# A minibinder at the surface of a fungal methyltransferase

The target was an S-adenosyl-L-methionine-dependent methyltransferase from the Agaricales, or possibly one domain of that protein. Its binding site combined helices bearing aromatic and aliphatic side chains with more polar loops.

Target sequence: MSANTVDIRKAAYKLPTDVKEMDRLGIQHTLWSLLIGGLYPVSVSDRVESLLDAATAREKPPVVLDVGCGSAIWSIEMAKTFPQFQVVGFDLNAQKFSDAPTNFRFIQGDLSTTLLEFPGQADIIHCRCVAQHVVNPQALVRLLYESLRPGGLLLLADGDWIVYDQHKKLVEPFKWWESNTVTTSTRKSREPTSTVRLEEDSHGRSWYAGWLDFFGNLTKSKDYRPIEELVKSVEGWKVLDSRSYLSPINWPGEGIENGEDLGKVLNINQRNFFLGAKEIALRAGLSSEMIEIWGRHYEAEVETGRFYNVWYYLTALK

The starting binder, of 64 residues: MDEEKIGEMTNMEVFLYVAEQIEGMTDEEAEEFLKELKPVLKKVGFSPKFITFLPRVFGFVLED

In silico complex, binder last:
């Protein structure tokens, strides 16, 4: 293998230069690249690169699966970085690719059904920000295990819905929906006829953390566990590494690698999430007044709040 | 109410299902629908936190 002075793990990563470039590169992909320093953690670099030798010996390309690939930016960057790999991206939603590498292909389909097409075949499985959205996360993790070759590598990642302050202490979310004053007036079509107003005084609790807790209740499946617990609940995995990452929102954080860029990228990511969440809430009939109140407090708190979000990354072997 | 179908839903799918089902209902009808849904959600394994959360988002406080 010829020496390469460029960190191959980082070959496809580029720091976006403005908001439009961030949208083009995939904001969430950029966030993860900044958090872990590339396409995958450095701690598994030797394993990933050793597949180049295995490809030659086996006369078949190593197989990389990207489960829930979305726009497939991770898949495409892996395929470009390792032309010797066969990279397959799966997503429920249809996707179109105008300049995808020839060693990448996309399958639209149910993730569980599609994984059954790859029994014991994958050398690497990447599953990022997927597990909490599926009905049965444990069954998904079991299928990931069964799809890997013996000694195959799992890259599993997800976000959490909790918030830390600048002192890295848990921030209490403002949960207005738990108030005894919640009424039918929160419905879009059932405006209150009373002079009673919703309390805007959070009594030191955070509206930003409240947004995350609210949508965490909607997003997490009923059987979801933090990814380390989820993986340990499935027999056979050898966990190589499992760690959390703090990402500042709209500030560099303190002692955070890539903190300045992370602060900008997370702010964009969370604003995109906020806009999508407003659409869901409006469709469900929540009042525009309530949504506007959240928006005002969200903006104020992100401007000066010095918060961190939390992300988890786990590497494991079959 | 179809317990098997609901048991295959995510929290988000249940939320959107409820929004669709109660559209056009009176407050009394919507509250009754949510009261009937609660034991189904318990039976098929939704968390107590989500079961309490769901009606409150739509503006209803149900007894435990």
């Amino acid at each position: 293998m010829s020496a390469n002075t460029v960190d191959i793990r980082k070959a496809a990563y580029k720091l976006p230069t403005d908001v439009k470039e961030m949208d083009r590169l995939g904001i969430q992909h950029t966030l993860w690249s900044l958090l872990i320093g590339g396409l995958y953690p450095v701690s598994v670099s030797d394993r990933v690169e050793s597949l180049l030798d295995a490809a030659t010996a086996r006369e078949k390309p190593p197989v990389v699966l990207d489960v829930g690939c979305g726009s497939a930016i991770w898949s495409i960057e892996m395929a470009k970085t390792f032309p010797q790999f066969q990279v397959v991206g799966f997503d429920l939603n249809a996707q179109k690719f105008s300049d995808a590498p020839t060693n990448f292909r996309f399958i639209q389909g149910d993730l569980s059904t599609t994984l059954l097409e790859f029994p014991g075949q994958a050398d690497i499985i990447h599953c990022r920000c997927v597990a909490q959205h599926v009905v049965n996360p444990q069954a998904l993790v079991r299928l990931l295990y069964e799809s890997l070759r013996p000694g195959g590598l799992l890259l599993l990642a997800d976000g959490d819905w909790i918030v830390y302050d600048q002192h890295k202490k848990l921030v209490e979310p403002f949960k207005w929906w738990e108030s005894n004053t919640v009424t039918t007036s929160t419905r879009k079509s059932r405006e209150p006829t009373s002079t009673v107003r919703l309390e805007e005084d959070s009594h030191g609790r955070s509206w930003y953390a409240g947004w995350l807790d609210f949508f965490g209740n909607l997003t997490k499946s009923k059987d979801y566990r933090p990814i380390e617990e989820l993986v340990k609940s499935v027999e056979g995995w050898k966990v190589l590494d499992s760690r959390s990452y703090l990402s500042p929102i709209n500030w560099p954080g303190e002692g955070i690698e890539n903190g300045e860029d992370l602060g900008k990228v997370l702010n964009i990511n969370q604003r995109n999430f906020f806009l999508g969440a407003k659409e869901i809430a409006l469709r469900a009939g929540l009042s525009s007044e309530m949504i506007e109140i959240w928006g005002r407090h969200y903006e104020a708190e992100v401007e000066t709040g010095r918060f961190y979000n939390v992300w988890y990354y786990l590497t494991a072997l079959k | 109410m179809d317990e098997e179908k609901i048991g295959e839903m995510t929290n988000m799918e249940v939320f959107l299902y409820v929004a669709e089902q109660i559209e056009g209902m009176t407050d009394e009808e919507a509250e009754e629908f949510l009261k009937e849904l609660k034991p189904v959600l318990k039976k098929v394994g939704f968390s107590p936190k989500f079961i309490t959360f769901l009606p409150r988002v739509f503006g209803f406080v149900l007894e435990d």

All structures and binding effects described here were predicted by computation, and none was measured.

In the starting complex, Met12 and Phe15 of the binder's second helix lay against target Leu218 and Ile280. From its fourth helix, Phe53 met target Trp177, Phe214, Asn217 and Leu218, while Lys49 formed a salt bridge with target Asp213. A script chose the edits, and each variant was compared with its parent sequence, the best design up to that point.

## Around target Arg187 and Trp177

The first variant had glutamine in place of binder Ala30, which only grazed target Arg187. With this edit, the binder was predicted to hold the target about as tightly, and the parent sequence stood. Gln30 formed a hydrogen bond to Arg187, but binder Phe60 lost its contact with that arginine, so gain and loss may have cancelled.

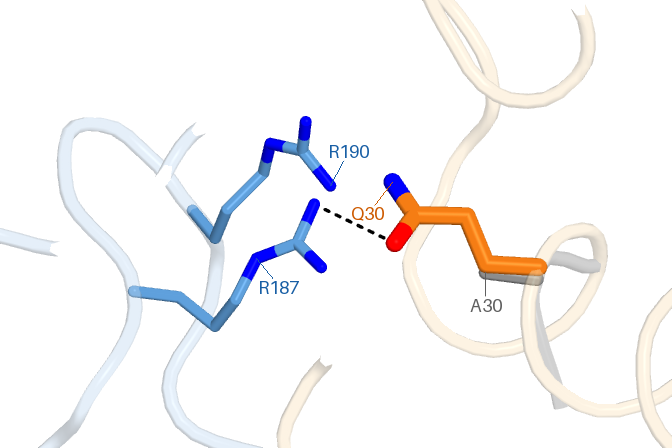
Glutamine in place of binder Ala30 near target Arg187 and Arg190, with the old side chain gray, the new one orange and target residues blue. In every panel, a dashed line is a polar contact in that particular model; the description keeps to bonds found in a majority of the models.

Next came tyrosine in place of Phe60, which rested on target Thr184 and Arg187, together with isoleucine in place of Leu62, which had no lasting target contact. The complex was expected to form more readily, and both edits were carried forward. Tyr60 hydrogen-bonded to target Arg187 and lay against it and Arg190, while Ile62 stayed off the target. The backbone of binder Ile22 also bonded to Arg187, and binder Phe58 reached target Leu286. The added hydroxyl plausibly suited this polar patch, although the edits were not tested separately.

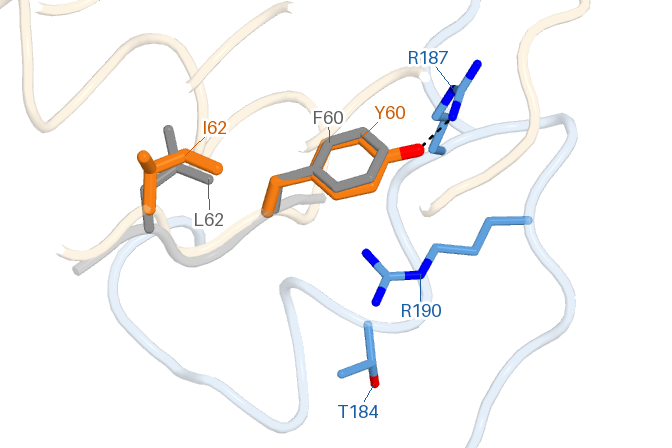
Tyrosine in place of binder Phe60 and isoleucine in place of Leu62, with target Thr184, Arg187 and Arg190.

Glutamine in place of Arg56 changed a binder residue that leaned on target Trp177. By prediction, this left the binder holding the target more tightly, and the edit was kept. Gln56 touched target Trp177 and Glu178, but the newly gained hydrogen bonds to Arg187 and the Phe58 contact disappeared. The contacts did not explain the improvement.

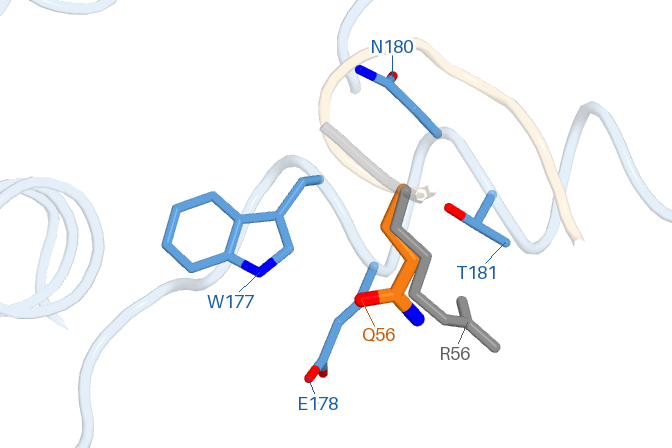
Glutamine in place of binder Arg56, with target Trp177, Glu178, Asn180 and Thr181.

## The binder's third helix and the following loop

Glutamate in place of Lys42 reversed a binder charge that had no persistent partner on the target. The computed affinity roughly equalled that of the parent sequence, which was retained. Glu42 found no partner either, suggesting that charge mattered little here.

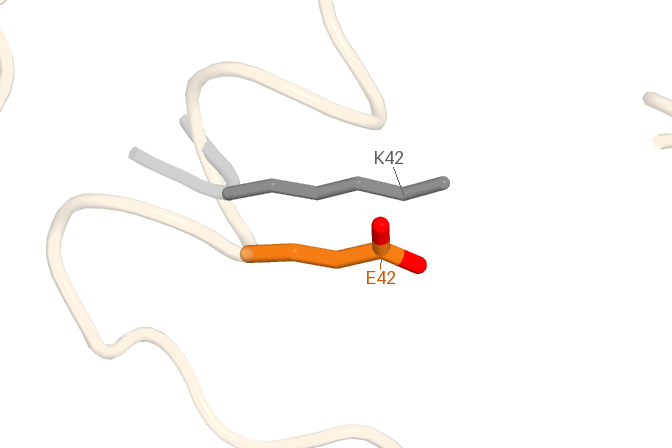
Glutamate in place of binder Lys42, with no target residue near enough to be drawn.

Tryptophan in place of Gly45 enlarged a binder loop residue that brushed target Lys222. The prediction was for weakened binding, and glycine stayed. Trp45 still only brushed the lysine, and the binder shifted, its Val44 backbone gaining a hydrogen bond to Lys222. The loop may have needed a backbone conformation that glycine adopts more easily.

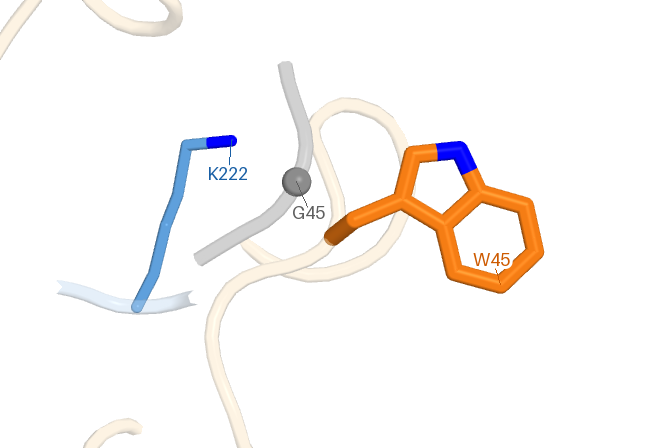
Tryptophan in place of binder Gly45, beside target Lys222.

## Along the binder's fourth helix

Methionine in place of Phe53 removed the binder ring that lay among target Trp177, Phe214, Asn217 and Leu218. With this edit, the modelled binder appeared to bind less tightly, so phenylalanine remained. Met53 kept the same neighbours, while binder Lys49 gained contact with Asn217 and binder Gly7 lost its backbone hydrogen bond to target Lys222. A flexible chain probably fitted this partly aromatic surface less well than a flat, nonpolar ring.

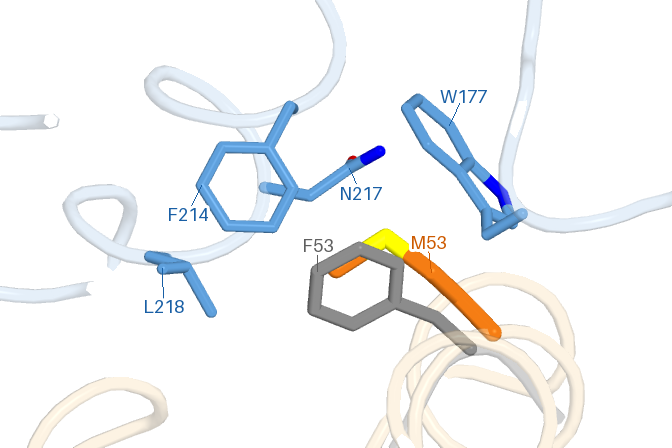
Methionine in place of binder Phe53, among target Trp177, Phe214, Asn217 and Leu218.

Alanine in place of Gly59 added a methyl group where the binder made no regular target contact. The complex was predicted to form more readily, and this variant became the parent sequence. Ala59 itself stayed clear of the target, but the binder repositioned. Its Tyr60 now lay against target Trp176 and Met290 and hydrogen-bonded to the Trp176 backbone. Alanine favors helices more than glycine does, and may have steadied this one while adding little bulk.

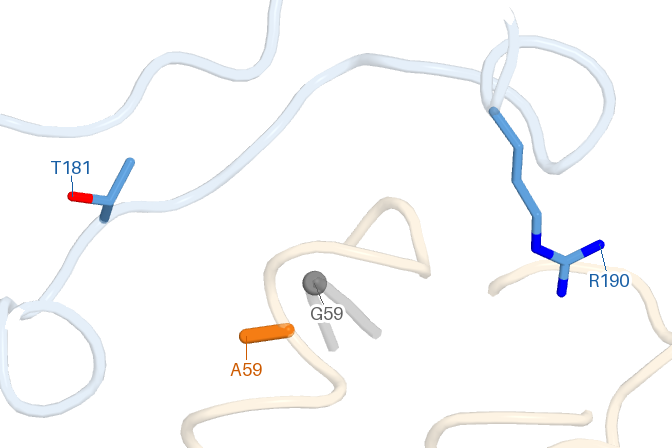
Alanine in place of binder Gly59, with target Thr181 and Arg190.

## The binder's Met25 loop and the hydrophobic face

Glutamine in place of Met25 altered a binder loop residue that by then had no stable target contact. The edit was expected to leave the binder less tightly bound, and was dropped. Gln25 made no such contact either, so the interface offered no explanation; methionine may have supported the binder's own fold.

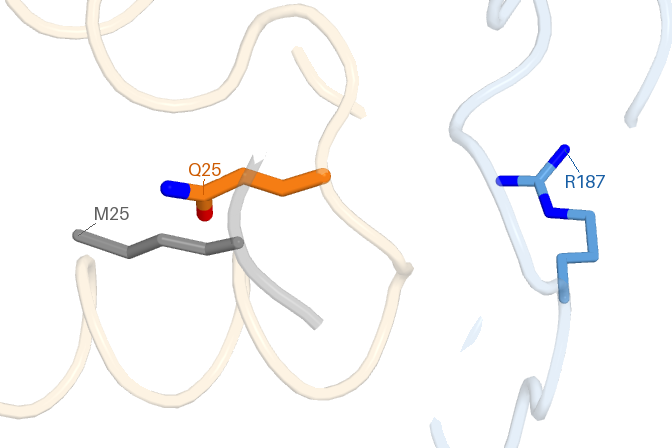
Glutamine in place of binder Met25, with target Arg187.

Another variant combined tryptophan in place of Phe15, which rested on target Leu218, Ile280 and Ala284, with methionine in place of Ala30, by then clear of the target. Its predicted affinity trailed far behind that of the parent sequence, and neither edit was kept. Trp15 additionally reached target Phe214 and Ala281, while Met30 found no partner. The binder shifted, parting its Met12, Val57 and Phe58 from target Ile280, Trp177 and Ala284, respectively. The larger ring may have wedged the surfaces apart, though Met30 could have contributed.

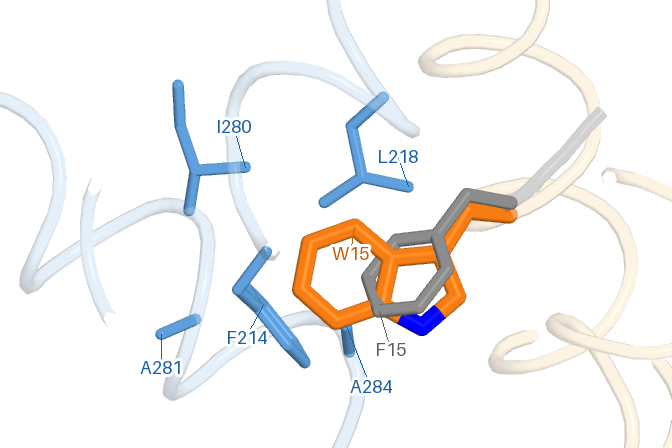
Tryptophan in place of binder Phe15, with target Phe214, Leu218, Ile280, Ala281 and Ala284.

Tyrosine in place of Phe53 added a hydroxyl to the binder ring beside target Trp177, Phe214, Asn217 and Leu218. Binding was computed to weaken, and the parent sequence stood. Tyr53 preserved those contacts and added a hydrogen bond to the Phe214 backbone. That bond perhaps failed to repay the cost of stripping water from the hydroxyl.

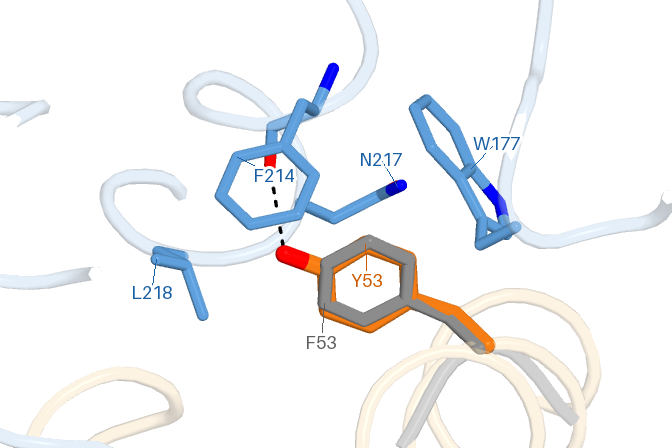
Tyrosine in place of binder Phe53, among target Trp177, Phe214, Asn217 and Leu218.

## The binder's C-terminal end and the surrounding rim

Leucine in place of Val61 was paired with arginine in place of Glu63. The binder's valine had rested on target Gly285 and Leu286, and its glutamate had touched target Thr184 and Ser185 while hydrogen-bonding to the backbone of Ser185 and Thr186. With these edits, the binder was predicted to bind less tightly, and both were discarded. Leu61 kept the valine's partners, Arg63 merely lay against Thr186, and binder Tyr60 lost its bond to target Trp176. Arginine cannot accept hydrogen bonds from backbone amides as a carboxylate does, which may explain part of the loss.

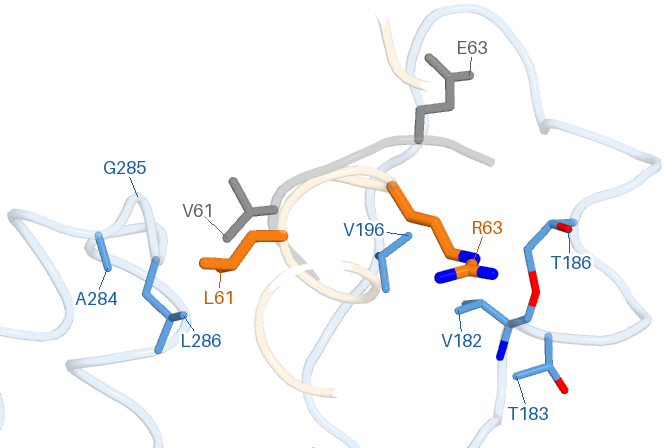
Leucine in place of binder Val61 and arginine in place of Glu63, with target residues including Thr186, Gly285 and Leu286.

Asparagine in place of Leu16, which leaned on target Arg283, came with leucine in place of Glu63, the binder's link to the backbone of target Ser185 and Thr186. The complex was expected to form far less readily, and the parent sequence was retained. The binder could not be placed reliably, so its new contacts were unknown. Losing either the nonpolar contact or the carboxylate could have been responsible.

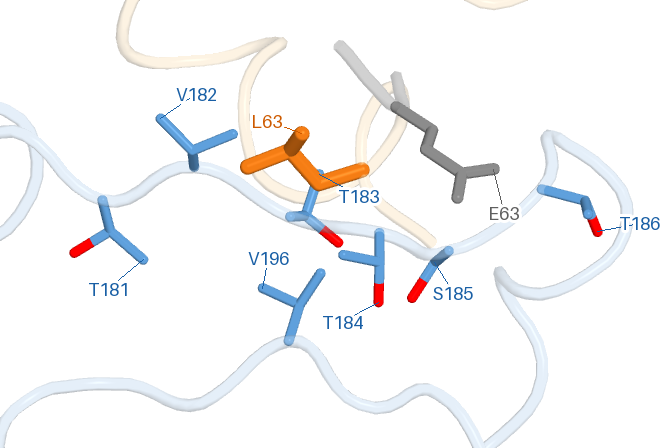
Leucine in place of binder Glu63, overlaid on the parent's pose, with target Thr181 through Thr186 and Val196.

Histidine in place of Ala59 put a ring where the binder's methyl group had no sustained target contact. By prediction, this left the binder far less tightly bound, and alanine stayed. His59 skimmed target Trp176, Arg187, Ala284, Gly285 and Leu286. The binder moved, and although its Ile22 reached target Arg190, its Tyr60 left Trp176 and its Met12 left Ile280. There seemed to be room here for a methyl group but not for a ring.

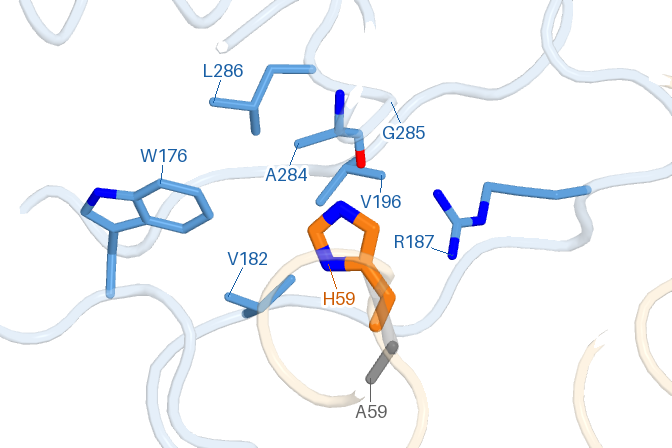
Histidine in place of binder Ala59, with target residues including Trp176, Arg187 and Leu286.

Tryptophan in place of Met25 enlarged a binder loop residue with no settled partner on the target. The computed affinity fell far below that of the parent sequence, and the edit was rejected. No dependable bound arrangement emerged. Taken with the glutamine variant, this suggested that the loop preferred a flexible, nonpolar side chain of moderate size.

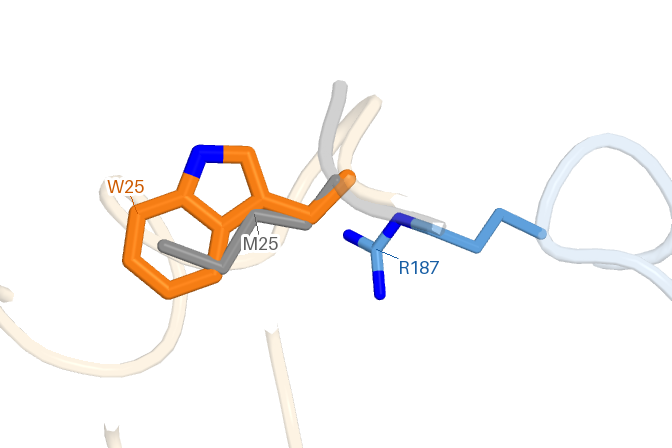
Tryptophan in place of binder Met25, overlaid on the parent's pose, with target Arg187.

Leucine in place of Val61 was then tried alone, at the binder's contact with target Gly285 and Leu286. The prediction was for weakened binding, so valine remained. Leu61 also reached target Met290, while binder Tyr60 traded its hydrogen bond to the target backbone at Trp176 for one at Arg197. Both Leu61 variants lost the Trp176 bond, suggesting that the longer side chain disturbed the neighbouring tyrosine.

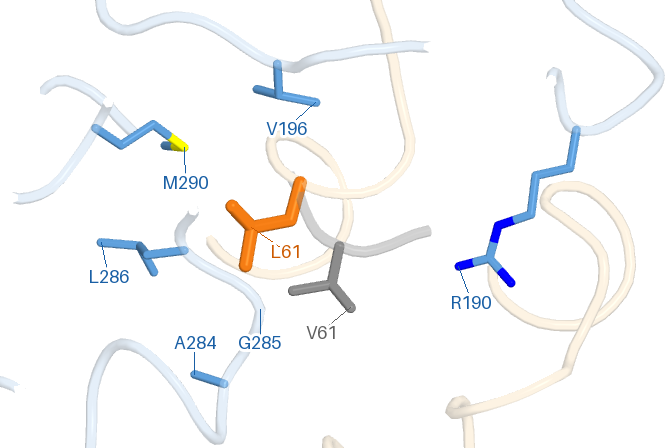
Leucine in place of binder Val61, with target residues including Gly285, Leu286 and Met290.

Glycine in place of Ala59 and phenylalanine in place of Tyr60 restored the binder's starting residues at these positions. The alanine had no regular partner, whereas the tyrosine sat among target Trp176, Val196, Leu198 and Met290, hydrogen-bonded to Ser179 and the Trp176 backbone. With these edits, the modelled binder appeared to bind less tightly, and neither was adopted. In a shifted complex, Phe60 lay on target Arg187 and Gly59 grazed target Val182. Binder Val61 lost its target contacts, although binder Asp27 gained a salt bridge to Arg187. Ala59 and Tyr60 may have worked together, but this variant could not separate their contributions.

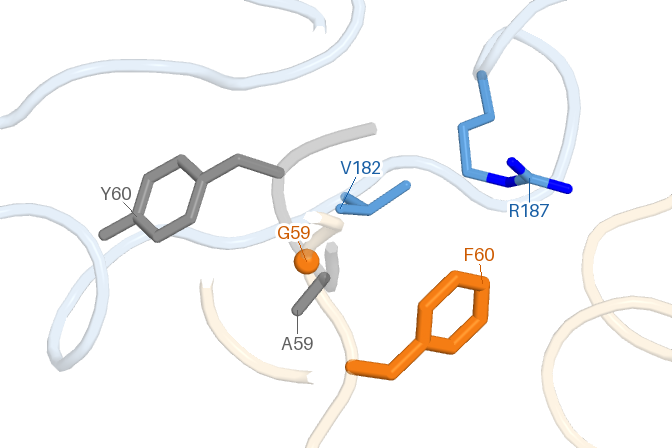
Glycine in place of binder Ala59 and phenylalanine in place of Tyr60, with the parent overlaid on the new pose beside target Val182 and Arg187.

Glutamate in place of Asp27 lengthened a binder side chain that lightly touched target Thr186 and Arg187. The complex was predicted to form about as readily, and aspartate was kept. Glu27 made no lasting target contact, so those glancing touches probably contributed little.

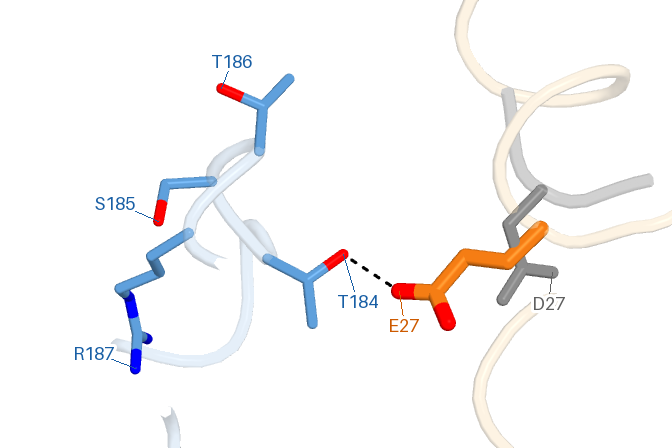
Glutamate in place of binder Asp27, with target Thr184, Ser185, Thr186 and Arg187.

## The interface as a whole

The best design carried Gln56, Ala59, Tyr60 and Ile62, and was predicted to bind far better than the starting binder.

Its sequence: MDEEKIGEMTNMEVFLYVAEQIEGMTDEEAEEFLKELKPVLKKVGFSPKFITFLPQVFAYVIED

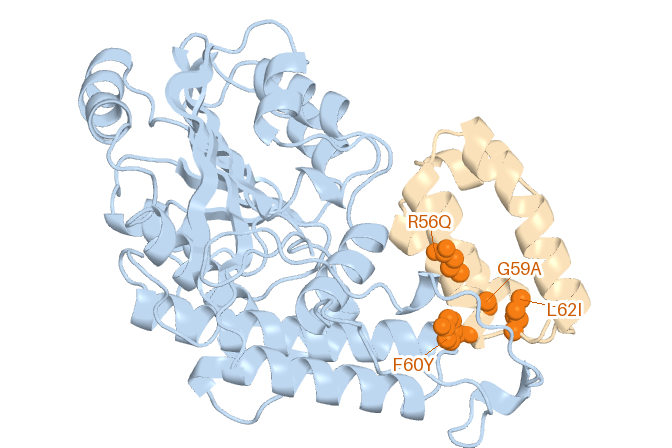
The final complex, with the target pale blue, the binder pale orange and side chains that differ from the start as orange spheres.

The predictions favored a closely fitted nonpolar face, with binder Met12, Phe15, Phe53 and Val57 covering the target surface formed by Trp177, Phe214, Leu218 and Ile280. Phenylalanine was preferred to methionine or tyrosine at position 53, and glutamine to arginine at 56. Hydrogen bonds from binder Gly7 and Asn11 and the Lys49 salt bridge bordered this face, though these residues were never edited.

Near the binder's C terminus, the predictions favored a small alanine at 59, a tyrosine at 60 able to hydrogen-bond to the target's Trp176 backbone, and a compact valine at 61. Glutamate at 63, bonded to the backbone of target Ser185 and Thr186, also seemed worth keeping, although it was only changed alongside other residues.

The predictions argued against added bulk at binder positions 45, 59, 61 and probably 15, against glutamine or tryptophan at 25, and possibly against a polar residue at 16. On this target, an extra contact or hydrogen bond did not by itself improve predicted binding, particularly when it displaced contacts already in place.